Q: A tyrosine sits in a loop of our target, the ATP-dependent Clp protease ATP-binding subunit ClpC1 from Posidoniimonas polymericola. How does a 75-residue minibinder meet it?

The target sequence: MVKPEKMTDRSRRVLAMAGEEANARGADAVEPQHLLLGLLRDQGLAQCALGNAAGLDYEKYSATLPHPNDQGGPQRELPFSEQSQSALDAAIEELSPLGHNYVGTEHLLLGLARESGGAESLDLASLGTSFSEIRAEVYGILGHDVPQ

The starting binder: QPIPVEALLSEIRDFIRFVRRELRKRSSMSPEEKAHLIRDLDDYIKLAEGSPSREIKRLAVVLRELRDRVRAAPQ

Backbone model:
């Protein structure tokens, strides 16, 4: 699990926005699709990479999901689902090839994209992209060669 | 599509805040921790210096100053 003190302000905000999206839809946990919504709401490197790799923005992606029920009540602090926890763990692993010591929104995106798949999780192929394409966009923005 | 200037500016400023926080709250940094944070800083310096934006290029000065502070931090 990524520690909040190793995260930039923006990456913490992405997780908070993912919680908002989950709450708005009456979910019991923050799922990978909520993490992606959070990344698309943040107007930074990760949102730019998703736009480049898949033509995604918040409105386009949210339209593919069940409409929020506003089942509301107070904003609850929700746990991350097992699949979301796996994405966050992968984000930590994505620090190493870059030689980084912080978790930014780019790392959250890389972890999410790496751990996506399956019927109950994020399906990048249905969005017209892949982990390889998203990684290429992130590394291109950062000026890094993509690992072989 | 190049990254928009505003998005890049926001990302670099966010990272600068992160580094300043690390320097304030840490009494020491191991050589390995320094090396990783310097790599982070080097990447942002390169990104900032390569930008056509004068405002972003000015952030490279701040990033270089922070890199010097990380290098000088006690172990």
């Amino acid at each position: 699990m990524v520690k909040p003190e190793k995260m930039t302000d923006r990456s913490r905000r992405v997780l908070a926005m993912a919680g908002e999206e989950a709450n708005a839809r009456g979910a019991d946990a923050v799922e990978p699709q909520h993490l992606l919504l959070g990344l698309l709401r943040d107007q930074g490197l990760a949102q730019c990479a998703l736009g480049n790799a898949a033509g995604l923005d918040y409105e386009k992606y949210s339209a593919t999901l069940p409409h929020p029920n506003d089942q509301g009540g107070p904003q609850r602090e929700l746990p991350f689902s097992e699949q979301s926890q796996s994405a966050l763990d992968a984000a930590i692993e994505e620090l190493s090839p870059l030689g980084h010591n912080y978790v930014g929104t780019e790392h959250l995106l890389l972890g999410l994209a790496r751990e996506s798949g399956g019927a109950e999780s994020l399906d990048l192929a249905s969005l017209g992209t892949s982990f390889s394409e998203i990684r290429a966009e992130v590394y291109g923005i950062l000026g890094h060669d993509v690992p072989q | 599509q190049p990254i928009p200037v505003e998005a890049l500016l926001s990302e670099i400023r966010d990272f600068i805040r992160f580094v300043r926080r690390e320097l304030r709250k840490r009494s020491s940094m191991s050589p390995e921790e320094k090396a990783h944070l310097i790599r982070d800083l080097d990447d942002y310096i390169k990104l900032a210096e390569g930008s056509p934006s004068r405002e972003i290029k000015r952030l490279a000065v701040v990033l270089r100053e922070l890199r010097d502070r990380v290098r000088a931090a006690p172990q």

A: All structures and effects on binding here come from a model, with no experiment behind them. The tyrosine, target Tyr102, lies against Phe15 and Phe18 of the binder's first helix and Asp40 of its second. Each step mutates the parent, meaning the best design so far, and is compared with it.

Q: What does Lys46Gln do in the binder's second helix?

A: It is predicted to weaken binding. Lys46 only grazes target Gly143, yet the variant cannot be placed reliably on the target. The mutation removes a positive charge, but so faint a contact does not explain the result.

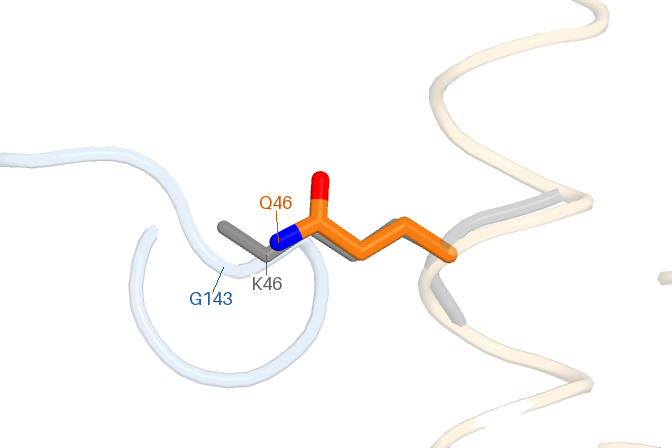
Lys46Gln near target Gly143, with the old side chain gray, the new one orange and target residues blue. Only one of the repeated predictions is pictured each time, with dashes for its possible hydrogen bonds; some don't hold up in repeat predictions, and the text doesn't count them.

Q: And Asp40Glu, in the same helix?

A: This is predicted to impair binding. Asp40 rests against target His100 and Tyr102 and hydrogen-bonds to the backbone of Asn101. Glutamate keeps the charge, so its extra length may be what spoils the fit, though the variant's position is uncertain.

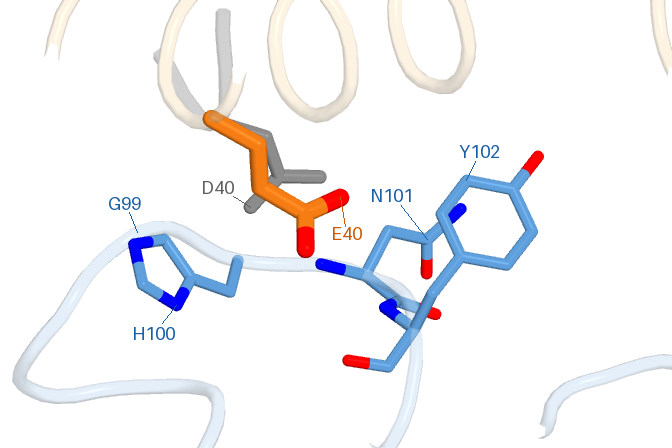
Asp40Glu beside target Gly99, His100, Asn101 and Tyr102.

Q: How about Ala7Ser/Arg21Trp in the first helix?

A: The pair is predicted to destabilize the complex. In the parent, Ala7 sits against target Gly44 and Arg21 forms a salt bridge with target Asp9. Tryptophan cannot keep that bridge, and serine makes a small contact more polar. No dependable arrangement emerges, and either mutation could be responsible.

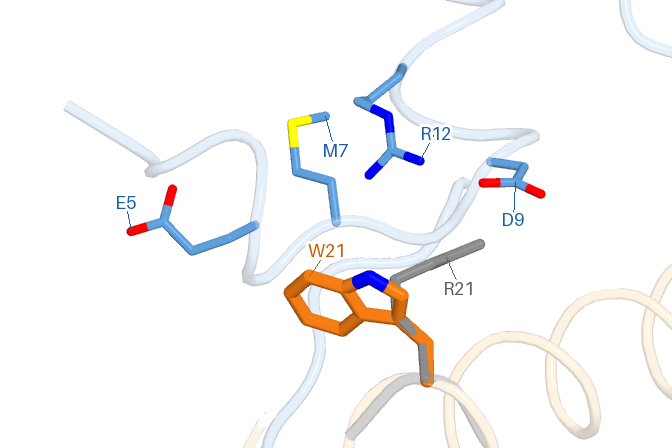
Arg21Trp laid onto the parent's pose, with target Glu5, Met7, Asp9 and Arg12.

Q: What about Ile3Ala, where that helix begins?

A: Weaker binding is predicted. Ile3 leans on target Leu45 and Cys48, and alanine is probably too short to supply that hydrophobic contact. Where the variant would sit is unclear.

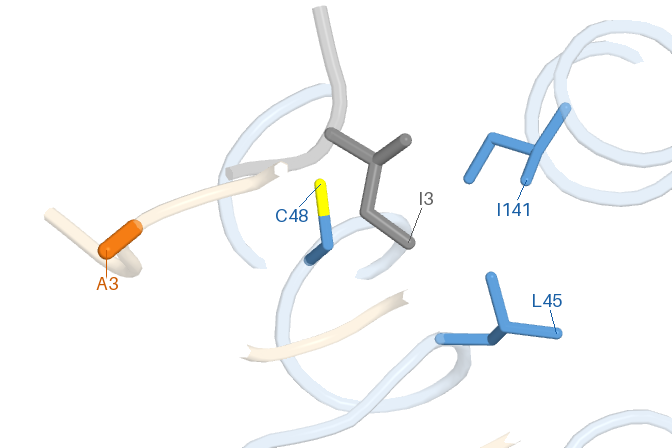
Ile3Ala laid onto the parent's pose, with target Leu45, Cys48 and Ile141.

Q: What happens with Arg39Gly in the second helix?

A: It is predicted to impair binding, so the starting design remains the parent. Arg39 lies against target Gly99. Glycine gives up that side chain and tends to loosen helices, and either effect might explain why the variant has no well-defined placement.

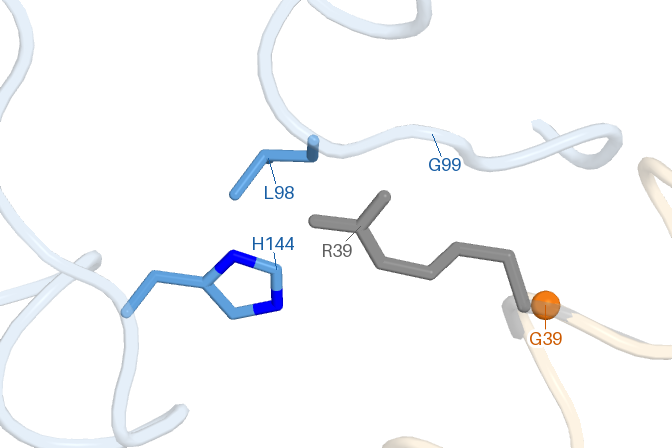
Arg39Gly near target Leu98, Gly99 and His144.

Q: And Tyr44His, further along that helix?

A: This is predicted to strengthen binding greatly, and the variant becomes the parent. Tyr44 only skims target Leu45, Tyr102 and Glu106, whereas His44 rests against Tyr102 and hydrogen-bonds to it. The smaller polar ring plausibly lets the target's tyrosine settle in.

Contacts shift elsewhere too. Binder Glu11 gains a hydrogen bond to target Tyr102, and binder Pro4 and Ala7 meet target Cys48. Binder Gln1 loses its backbone hydrogen bond to target Asn52, while binder Ile3 leaves target Leu45 and Cys48.

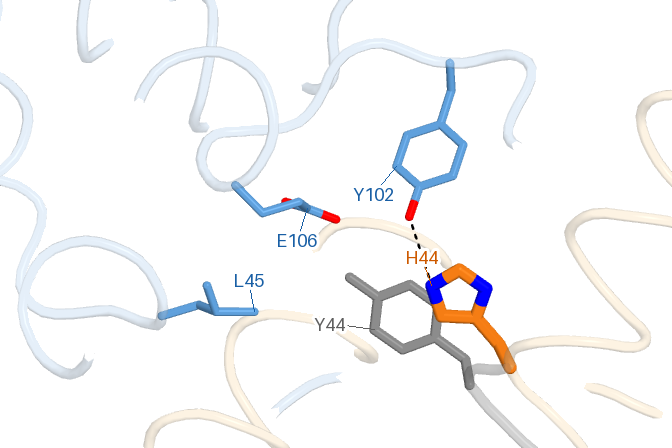
Tyr44His with target Leu45, Tyr102 and Glu106.

Q: What does Ser10Ile/Glu11Val do in the first helix?

A: It is predicted to leave binding about the same, and the parent stays. Binder position 10 trades a hydrogen bond to the backbone of target Leu45 for contact with Arg10 and Gly44. Binder Val11 still touches target Leu45 but gives up Leu142 and the bond to Tyr102. It also removes a negative charge near target Glu106, so gains and losses may cancel.

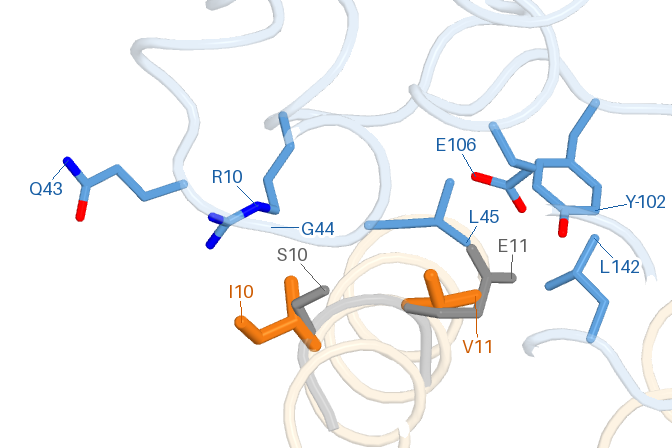
Ser10Ile/Glu11Val with target Arg10, Gly44, Leu45, Tyr102, Glu106 and Leu142.

Q: How does Ile3Ala/Asp43Glu fare, with a mutation in each of those helices?

A: It is predicted to destabilize the complex severely. Ile3 now lies against target Ile141, while alanine finds no lasting contact. Binder Asp43 hydrogen-bonds to target His100 and His144, but glutamate merely brushes His144. Binder Glu11 also loses touch with target Leu142. The longer acid may fit the histidines poorly, though this step does not separate the two mutations.

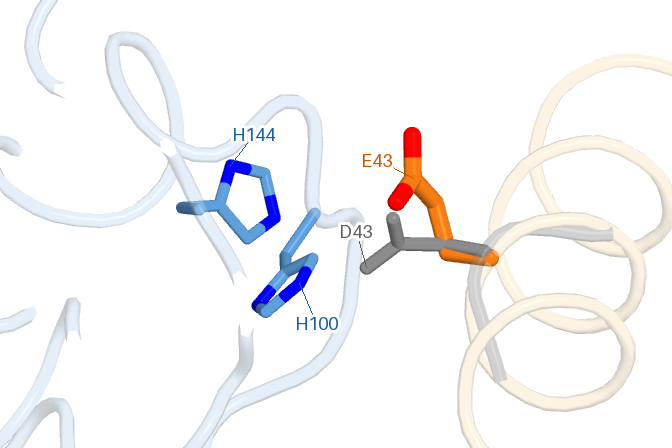
Asp43Glu with target His100 and His144.

Q: What about Glu22Gln in the first helix?

A: Predicted binding hardly changes, and the mutation is not kept. Glu22 just reaches target Glu5, and glutamine hydrogen-bonds to that residue's backbone. Such a bond may be worth little if it only replaces one made with water.

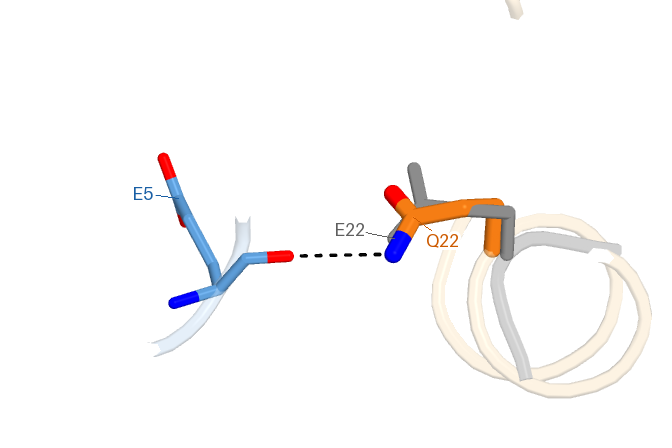
Glu22Gln beside target Glu5.

Q: And Asp14Asn/Phe15Met, in the middle of that helix?

A: Together they are predicted to weaken binding sharply. Asp14 hydrogen-bonds to target Thr8 and the backbone of Arg10, where a target helix begins, a setting that generally suits a negative charge. Binder Phe15 lies against target Tyr102. Losing either the charge or the aromatic ring could matter, and the variant has no reliable bound structure to tell them apart.

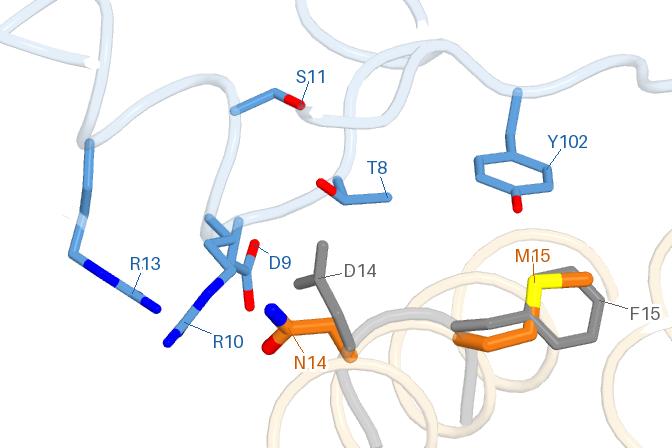
Asp14Asn/Phe15Met with target Thr8, Asp9, Arg10 and Tyr102.

Q: What comes of Ile3Ala/Pro4Arg, at the start of the first helix?

A: The pair is predicted to improve binding, and both mutations pass into the new parent. Ala3 gives up target Ile141 and only grazes Cys48. Binder Pro4 touches target Cys48, whereas Arg4 lies along target Gly140 and Ile141 and hydrogen-bonds to the Gly140 backbone. Binder Glu11 also gains contact with target Glu106.

The long arginine plausibly takes over from isoleucine at Ile141. That remains an inference, because neither mutation appears alone on this parent.

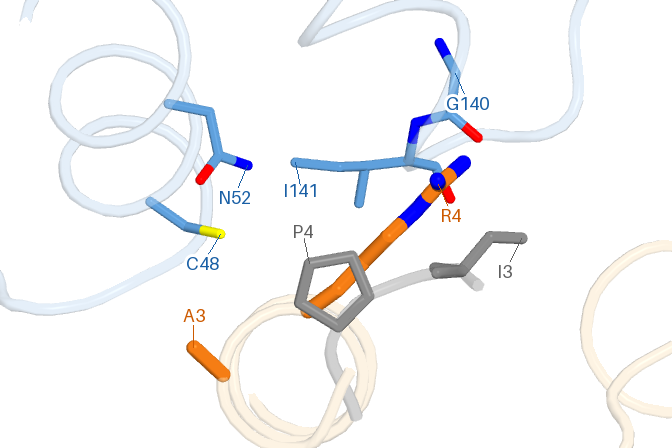
Ile3Ala/Pro4Arg with target Cys48, Asn52, Gly140 and Ile141.

Q: How about Arg4Tyr/Phe15Arg, both in that helix?

A: This is predicted to impair binding greatly. Tyrosine may be unable to reproduce Arg4's bond to the backbone of target Gly140, and arginine at binder position 15 puts a charge where an aromatic ring meets target Tyr102. The variant's placement is uncertain, and neither mutation can be singled out.

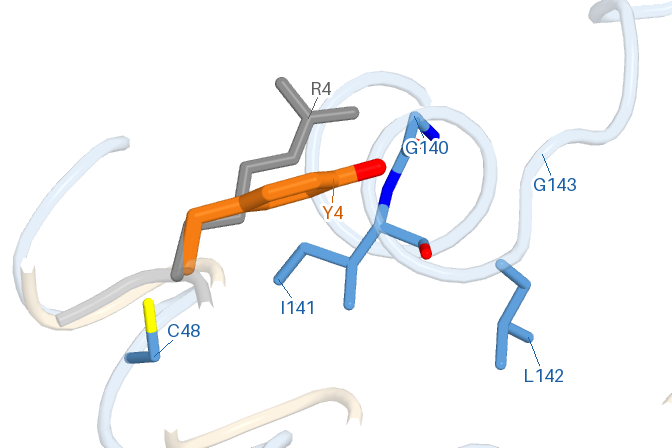
Arg4Tyr laid onto the parent's pose, with target Cys48 and Gly140 through Gly143.

Q: What does Ser10Ile/Ser30Thr do, in the first helix and a loop?

A: The complex is predicted to be about as stable as before, so the parent stands. Ile10 settles against target Arg10 and Gly44, which serine only skims, and binder His36 gains a backbone hydrogen bond to target Asn101. Binder position 30 makes no persistent contact either way. The added contacts bring no evident benefit.

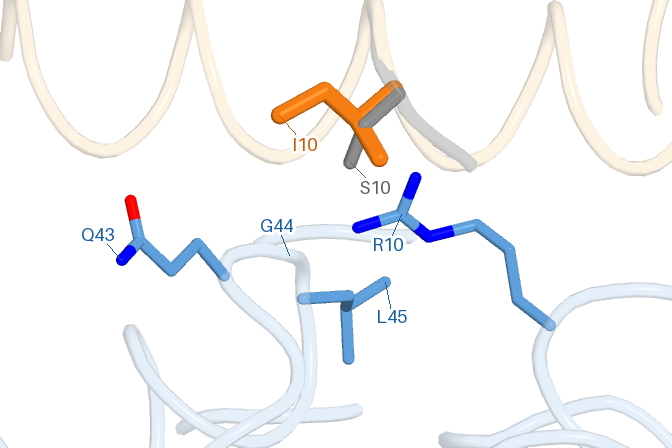
Ser10Ile with target Arg10, Gln43, Gly44 and Leu45.

Q: And His36Asp in the second helix?

A: It is predicted to make little difference to binding and is not carried forward. Both residues rest against target Asn101, and Asp36 adds a backbone hydrogen bond to it. Binder Arg26 also comes near the similarly charged target Lys6, which may offset any gain.

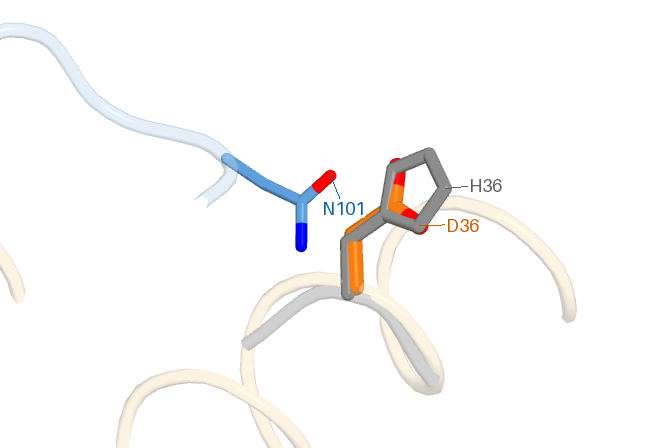
His36Asp beside target Asn101.

Q: What about Ser30Thr alone?

A: Binding is predicted to stay much the same, and the parent is unchanged. Neither side chain holds a contact with the target from this loop. This suggests that Ser10Ile is also close to neutral when the two are paired.

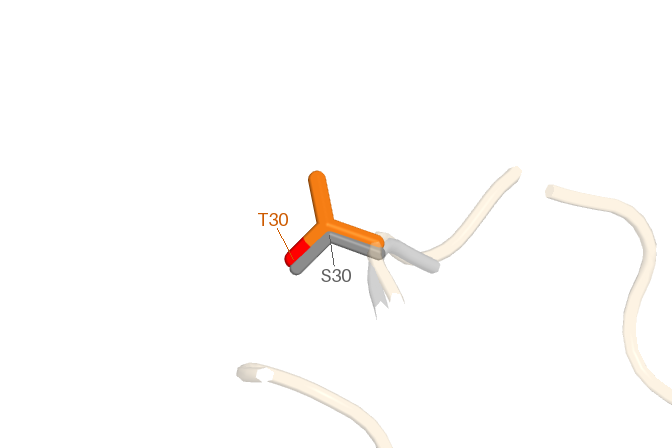
Ser30Thr, with no target residue near enough to draw.

Q: How does Phe18Tyr fare in the first helix?

A: No real change in binding is predicted, so Phe18 stays. Either ring lies against target Lys6, Met7, Thr8 and Tyr102. The ring appears to do the work, with the hydroxyl simply tolerated.

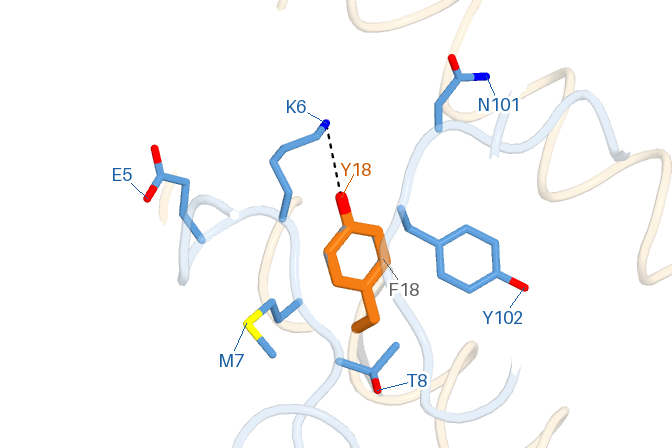
Phe18Tyr with target Lys6, Met7, Thr8 and Tyr102.

Q: Which design comes out best overall?

A: The one carrying Ile3Ala/Pro4Arg/Tyr44His. It is predicted to bind far more strongly than the starting design, and its interface is modelled with confidence.

Its sequence: QPARVEALLSEIRDFIRFVRRELRKRSSMSPEEKAHLIRDLDDHIKLAEGSPSREIKRLAVVLRELRDRVRAAPQ

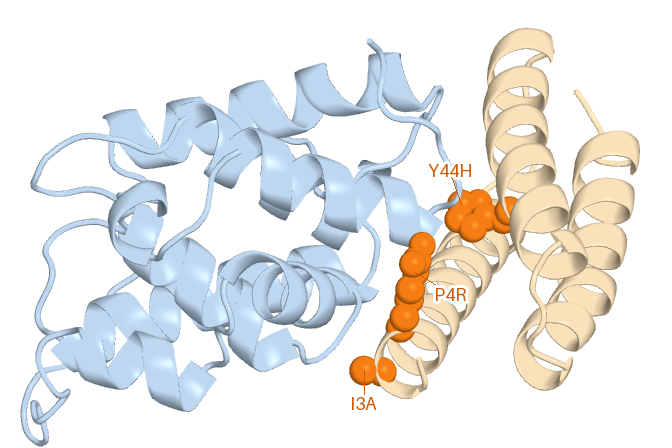
The whole final complex, with the target pale blue, the binder pale orange and the side chains of Ile3Ala/Pro4Arg/Tyr44His as orange spheres.

Q: So what does this target want from a binder?

A: The predictions favor surrounding target Tyr102 with aromatic rings at binder positions 15 and 18, a short acid at 40 and a compact hydrogen-bonding ring at 44. Histidine at 44 is the only mutation that gives a large predicted gain by itself.

Around that core, they favor keeping binder Asp14 by target Thr8 and Arg10, binder Asp43 by target His100 and His144, and binder Arg17 and Arg21 paired with target Asp9. A long hydrogen-bond donor at binder position 4 appears to suit target Gly140 and Ile141, while binder Ala7, Leu8 and Leu47 cover nonpolar surface at target Leu45, Cys48, Ile141 and Leu142. These preferences are less certain, since they rest on paired mutations or on contacts alone.

The predictions argue against lengthening Asp40, reducing Arg39 to glycine or replacing Lys46 with glutamine. More tentatively, they discourage lengthening Asp43, neutralizing Asp14, removing the ring at 15, or trimming Ile3 with nothing to take over its contact. Binder positions 10, 22, 30 and 36 tolerate the mutations tried, but an extra contact there does not by itself improve predicted binding.